# A nanobody against a bacterial Apple domain

The surface covered by this nanobody was a patch of short strands and connecting loops on an Apple domain-containing protein from Gammaproteobacteria. An exposed isoleucine and valine lay among serines, an asparagine and several lysines. Every structure and every effect on binding described here was predicted by computation, and none was measured.

Target sequence: MFKLNSLIALFAFSIFAVEADTLNFEMKEDISLSGKIATVKTSSKYKSVAGCAALCESKNSCAAFVLNTKAGSCSILKTVTKESTKKGSTSGIKS

Starting nanobody: QVQLQESGGGLVQAGGSLRLSCAASGNILVIYDVGWYRQAPGKEREFVAAILGNGEPNYADSVKGRFTISRDNAKNTVYLQMNSLKPEDTAVYYCASLSLGYWGQGTQVTVSS

Modelled complex:
């Protein structure tokens, strides 16, 4: 009984922690997005999926983000008008 | 191989105008967004203007009303018309397609006054 409660709590905590980084996004691997740009960041803080997603969440006008590792850019989009297959890009559309 | 080549930078007095050109290799402008970005010394690179593959333009708030982006598909070239230039517009201006993952080499714009 007591050990079973501890296992359930760890499992629930692990599930929640795994989902927290991209909870508000429909994530798309190897997809780039086109649309109206709100801002673009090229500093190292924003060159990760977590950093780029957090920047998008911090802006009410953000509809999506695109992390392009070749360009070294985090793009914050106000609109999404097109998706394209692009190896090395990770995108998230805010849900 | 796609290449983007900027030209038209230079020295201009405050209140003046310049037109930047970005010549693209290949016929990519009808498919991909192409835009202008700028970097002043000691600052992060920032968005200026972009034109989408469908021809729709968008602008940073700081340049709206002063800058106009346009495209000439026959010349495979994107233009940035910069009017009412201010000293704070001084920067290296880069042409880029971030969906393609490519930056041009940059052109210097210096606004004196």
């Amino acid at each position: 009984m007591f050990k079973l409660n501890s296992l359930i709590a760890l499992f629930a905590f692990s599930i929640f922690a795994v989902e927290a980084d991209t909870l508000n996004f429909e994530m798309k691997e190897d997809i780039s997005l086109s649309g109206k740009i709100a801002t673009v960041k090229t500093s190292s803080k924003y060159k990760s999926v977590a950093g780029c997603a957090a920047l998008c969440e911090s802006k009410n006008s953000c509809a999506a983000f695109v992390l392009n590792t070749k360009a070294g850019s985090c793009s914050i989009l106000k609109t999404v008008t097109k998706e394209s297959t692009k190896k090395g890009s990770t995108s998230g559309i805010k849900s | 191989q796609v290449q983007l080549q900027e030209s038209g930078g230079g020295l201009v007095q405050a209140g003046g105008s310049l037109r930047l050109s970005c010549a693209a290799s290949g016929n990519i402008l009808v498919i991909y967004d192409v835009g202008w970005y700028r970097q002043a010394p000691g600052k992060e690179r920032e968005f200026v203007a972009a034109i989408l593959g469908n021809g729709e333009p968008n602008y940073a708030d700081s340049v709206k009303g002063r800058f106009t982006i346009s495209r000439d598909n026959a010349k495979n070239t994107v233009y940035l018309q910069m009017n009412s230039l201010k000293p704070e517009d001084t920067a290296v201006y880069y042409c880029a397609s971030l969906s393609l993952g490519y930056w041009g080499q940059g052109t210097q714009v210096t606004v004196s006054s």

Residues are numbered sequentially along each chain, not by an antibody scheme. In the starting model, the binder's framework residues Y37 and F47 rested on target V40 and I37, respectively. Binder E44 formed a salt bridge with target K41 and a hydrogen bond with S43, while binder W103 lay against target A71 and hydrogen-bonded to its backbone. Of the binding loops, CDR2 covered target G35 to I37, and CDR3 reached V40, N68 and K86.

Each step made a mutation in the incumbent, the best design so far, and was judged against it.

## Step 1: G101A

Alanine replaced binder G101, a CDR3 residue that only grazed target N68, K70 and A71. The result was a large predicted loss, and the starting design stayed. No reliable binding pose emerged. Even a methyl group may have been too much here, or the loop may have needed glycine's backbone freedom.

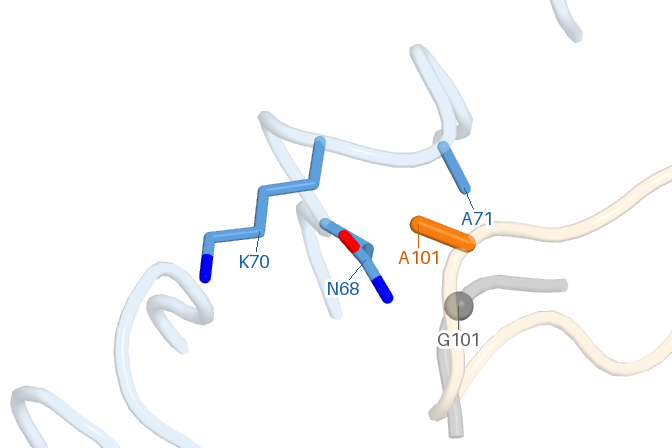
G101A beside target N68, K70 and A71, with the old side chain gray, the new one orange and target residues blue. Only one of the repeated predictions is pictured each time, with dashes for its possible hydrogen bonds; the text counts only contacts that most of the models share.

## Step 2: G101K

The same glycine, at the edge of target N68, K70 and A71, became lysine. Predicted binding suffered a large loss, and the variant could not be placed with confidence. Besides adding bulk, lysine would have brought positive charge toward target K70.

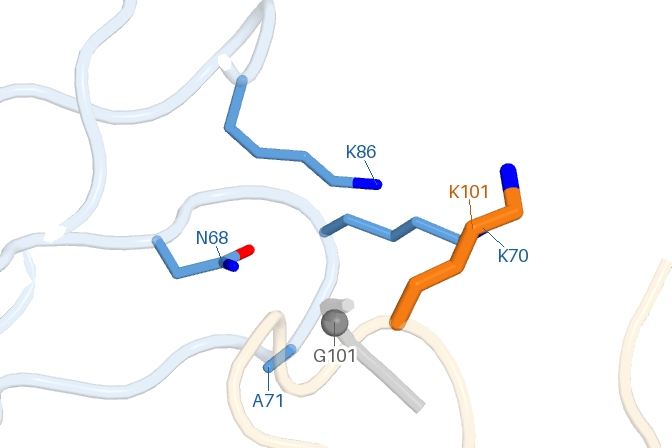
G101K overlaid on the earlier pose, with target N68, K70, A71 and K86.

## Step 3: G101Q

Glutamine offered a neutral, polar side chain where G101 brushed target N68, K70 and A71. This too gave a large predicted loss, with no dependable pose. Charge alone therefore seemed unlikely to explain the position's sensitivity.

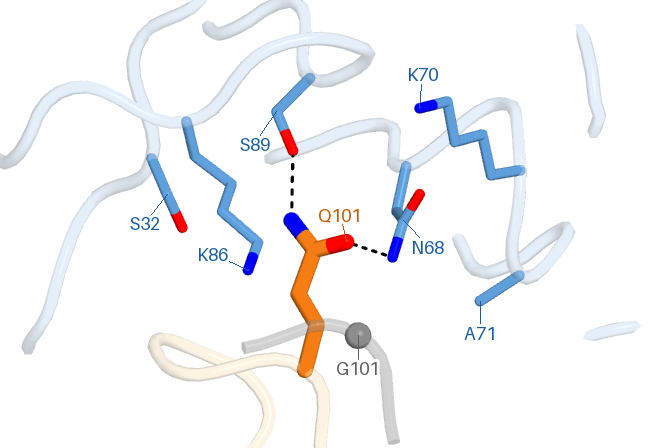
G101Q among target S32, N68, K70, A71, K86 and S89.

## Step 4: L98D

Binder L98 in CDR3 packed against target V40, and its backbone hydrogen-bonded to target N68. Changing it to aspartate brought a large predicted loss. The pose became uncertain, plausibly because a short, charged side chain is costly to bury against valine.

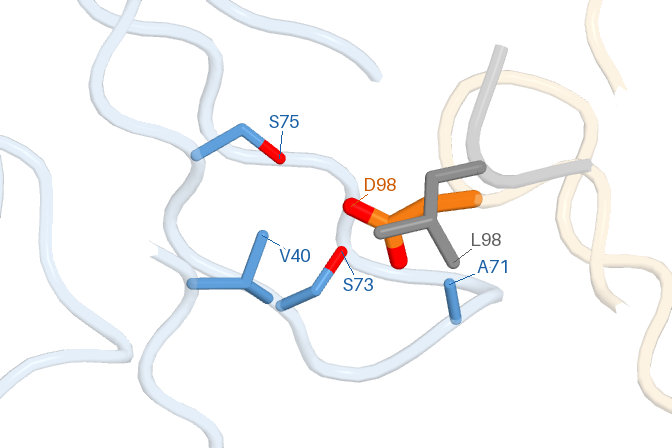
L98D overlaid on the earlier pose, with target V40, A71, S73 and S75.

## Step 5: N58L

Leucine took the place of binder N58, which lay against target K36 from CDR2 and hydrogen-bonded to the backbone of I37. The predicted loss was large, and no convincing complex formed. Leucine is similar in size but lacks the amide, suggesting that the hydrogen bond helped to position CDR2.

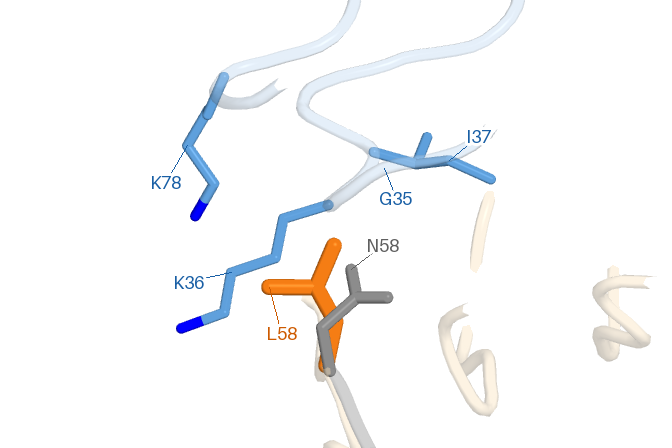
N58L overlaid on the earlier pose, with target G35, K36, I37 and K78.

## Step 6: L98T

Binder L98, the partner of target V40 and N68, was shortened to threonine. A large predicted loss followed, leaving the starting design as incumbent. The model settled on no trustworthy pose; a smaller, partly polar residue probably covered the valine less well.

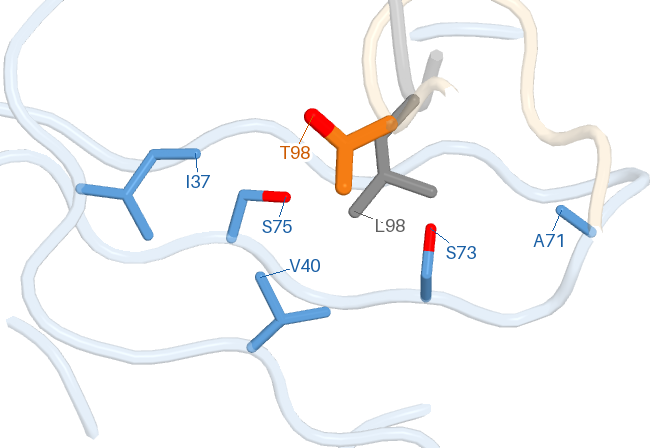
L98T near target I37, V40, A71, S73 and S75.

## Step 7: D33T

In CDR1, binder D33 made only glancing contact with target S34. Its mutation to threonine produced a predicted gain, and this variant became the incumbent.

T33 still just skimmed S34, and the contacts changed elsewhere. The backbone of binder S99 gained a hydrogen bond to target N68, and binder W103 settled against target T42, while binder E44 lost its hydrogen bond to target S43. Threonine may have subtly reseated the neighboring CDR3, but its own contact did not explain the gain.

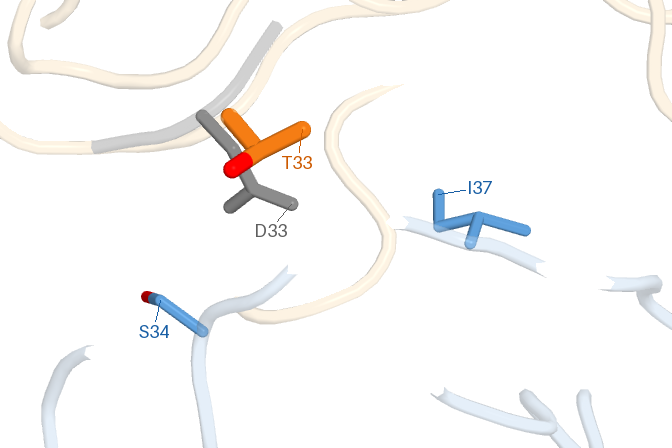
D33T beside target S34 and I37.

## Step 8: G101M

With T33 in place, methionine was substituted for binder G101, still lightly touching target N68, K70 and A71. The outcome was a large predicted loss. No reliable pose was found, so a flexible, nonpolar chain appeared no more welcome than the polar ones.

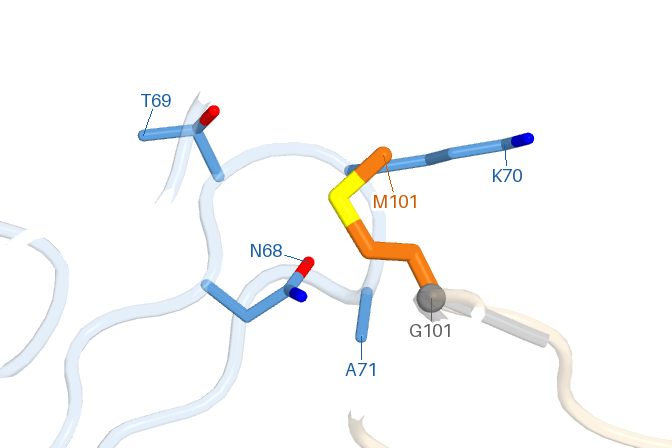
G101M overlaid on the earlier pose, with target N68, T69, K70 and A71.

## Step 9: L98R

Arginine replaced binder L98, which covered target V40 and bonded through its backbone to N68. Binding showed a large predicted loss, and the nanobody's placement was unresolved. Like aspartate, arginine presumably put charge where a compact hydrocarbon fitted better.

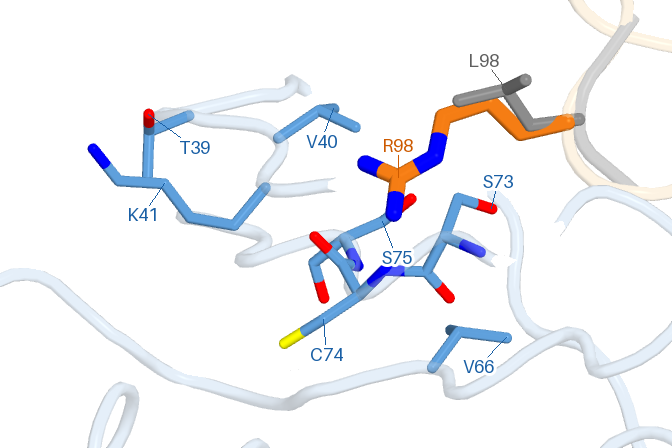
L98R overlaid on the earlier pose, with target T39, V40, K41, V66, S73, C74 and S75.

## Step 10: S99D

Binder S99 in CDR3, whose backbone hydrogen-bonded to target N68, was changed to aspartate. The mutation earned a predicted gain and was carried forward alongside T33.

D99 formed a hydrogen bond with target S34 in place of the backbone link to N68. A carboxylate is a good acceptor for a serine hydroxyl, and negative charge may also have suited this lysine-rich face. Aspartate thus fared very differently at adjacent positions, probably because one faced serine and the other valine.

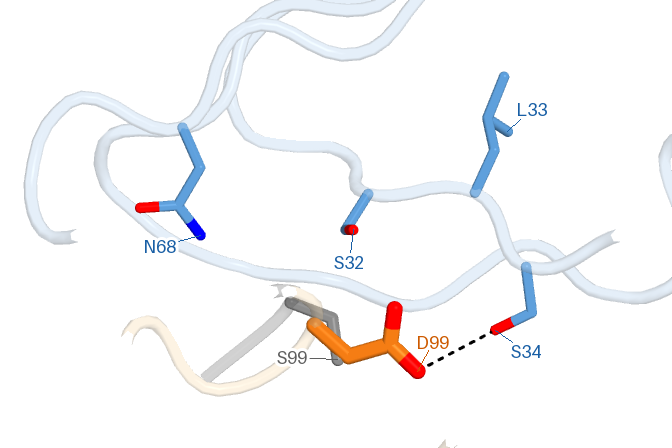
S99D with target S32, L33, S34 and N68.

## Step 11: E56Y

Binder E56 in CDR2 packed along target K36 and formed a salt bridge with it. Tyrosine there led to a predicted loss, so the incumbent kept glutamate. Y56 still lay against K36 and hydrogen-bonded to it, but a neutral hydroxyl apparently could not make up for the charge pair.

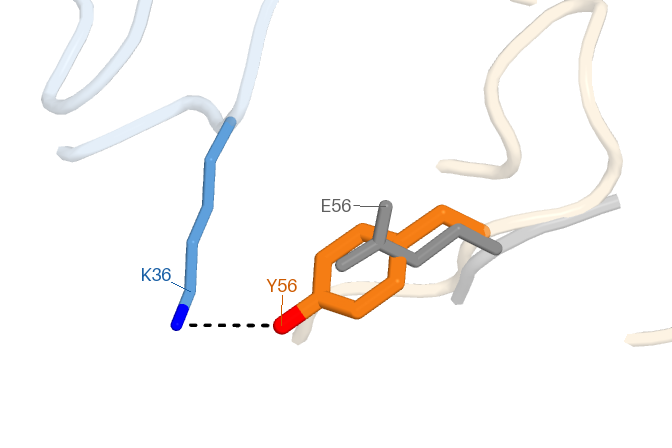
E56Y beside target K36.

## Step 12: L98T

Threonine was tried again in place of binder L98, against target V40 and N68, now with T33 and D99 present. It was a predicted loss, though milder than before, and was not kept.

T98 retained the packing on V40 but not the backbone bond to N68, and binder D99 gained a backbone hydrogen bond to target S32. Binder Y102, which in the incumbent packed against and hydrogen-bonded to target K70, lost both interactions. Binder W103 also lost its bond to the backbone of target A71. Leucine seemed to hold this whole stretch in position.

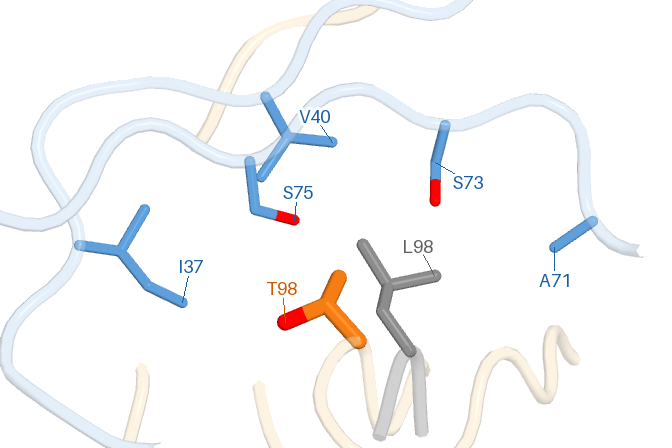
L98T in the design carrying T33 and D99, near target I37, V40, A71, S73 and S75.

## Step 13: L100E

Binder L100 in CDR3, hydrogen-bonded through its backbone to target K86, became glutamate. The change caused a large predicted loss and left no credible pose. A nearby lysine did not guarantee a useful salt bridge. Leucine may have supported the loop, or a charge next to D99 may have disturbed it.

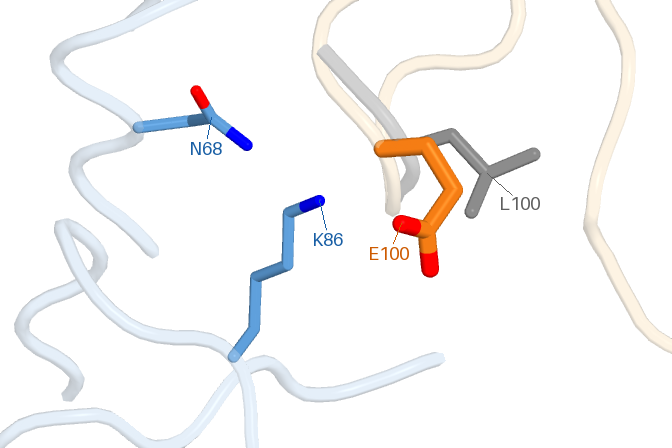
L100E overlaid on the earlier pose, with target N68 and K86.

## Step 14: L52I

Binder L52 in CDR2 rested on target G35 and was exchanged for its isomer, isoleucine. The model returned a large predicted loss. I52 still packed on G35, so the contacts left the result unexplained, although branching closer to the backbone may have strained the fit.

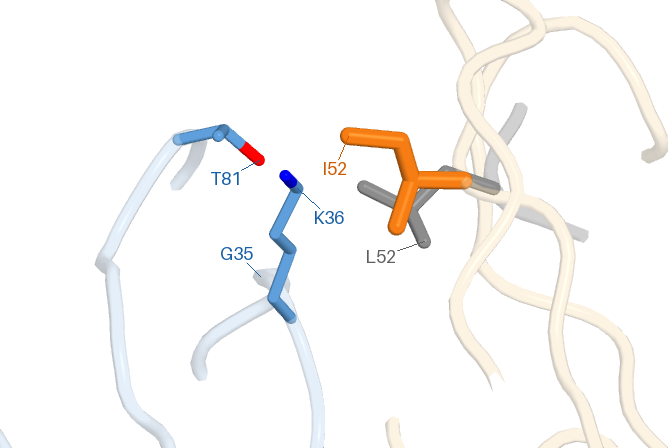
L52I near target G35, K36 and T81.

## Step 15: G101P

Proline was placed at binder G101, bordering target N68, K70 and A71. Another large predicted loss resulted, without a well-defined pose. Every replacement tried here had now fared alike, consistent with a need for glycine's small size or flexible backbone.

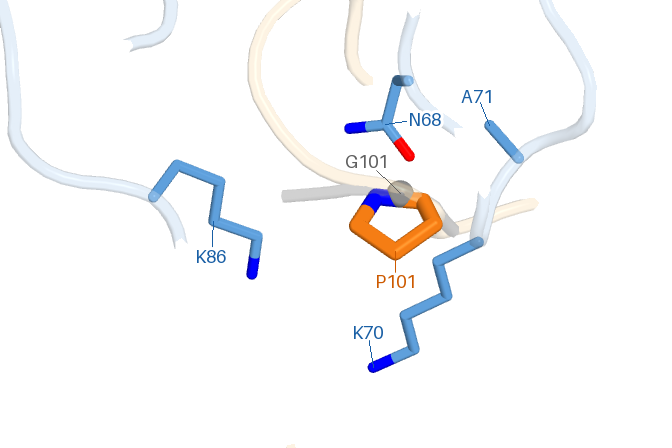
G101P overlaid on the earlier pose, with target N68, K70, A71 and K86.

## Step 16: L98I

Isoleucine preserved the size and hydrophobicity of binder L98, which contacted target V40 and N68. The step ended in a large predicted loss.

I98 no longer packed on V40 and only brushed target N68 and S75. As with threonine, binder Y102 let go of target K70, and binder W103 lost its hydrogen bond to target A71. Binder K64 also came close to the like-charged target K78. The position evidently favored leucine's shape as well as its nonpolar character.

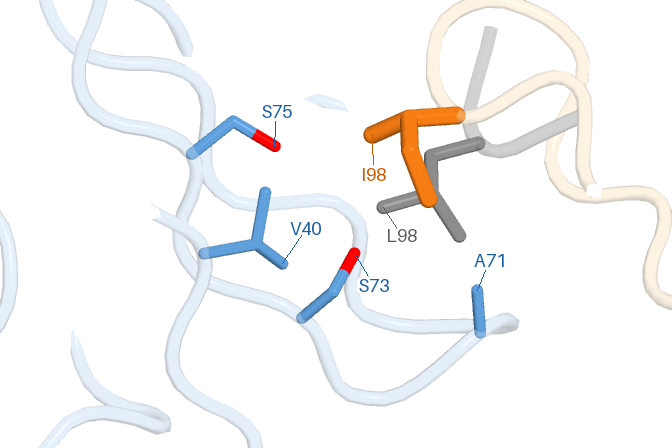
L98I near target V40, A71, S73 and S75.

## Step 17: T33N

Binder T33, in faint contact with target S34, was changed to asparagine. This gave a large predicted loss with no secure pose, and threonine stayed. Asparagine resembles the original aspartate without its charge, so the earlier gain probably owed something to threonine's shape and not merely to neutrality.

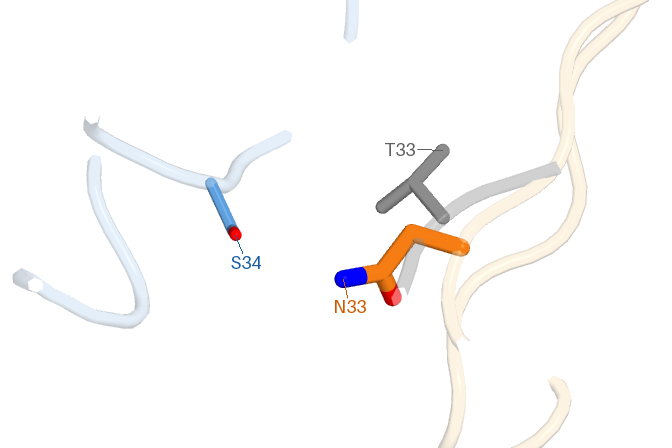
T33N overlaid on the earlier pose, beside target S34.

## The design with D33T and S99D

The best design overall came from step 10. Its two mutations together gave a large predicted gain over the start, and its interface was modelled with moderate confidence.

Final nanobody: QVQLQESGGGLVQAGGSLRLSCAASGNILVIYTVGWYRQAPGKEREFVAAILGNGEPNYADSVKGRFTISRDNAKNTVYLQMNSLKPEDTAVYYCASLDLGYWGQGTQVTVSS

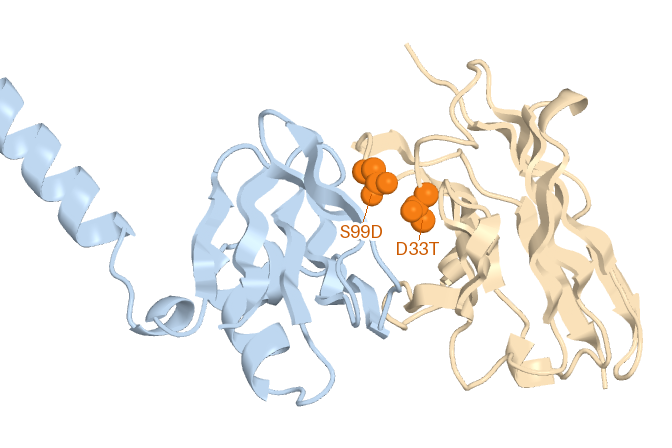
The final complex, with the target pale blue, the binder pale orange and the side chains changed by D33T and S99D as orange spheres.

## What this target wants from a binder

The predictions favored nonpolar cover for target I37 and V40, supplied by binder F47, Y37 and especially L98. Around this core they favored specific polar partners: binder E56 for target K36, N58 for the backbone of target I37, and D99 for target S34. Binder E44 paired with target K41, Y102 with K70, and W103 with T42 and A71, but these binder residues, like Y37 and F47, were never varied.

Shape appeared to matter as much as contact. The models preferred leucine at binder positions 52, 98 and 100, threonine at 33 and glycine at 101, although the last two scarcely touched the target. They disfavored any side chain tried at 101, charge or shortening at 98, glutamate at 100, and loss of the charge at 56 or the amide at 58. Even isoleucine was predicted to be a poor substitute for leucine at 52 and 98.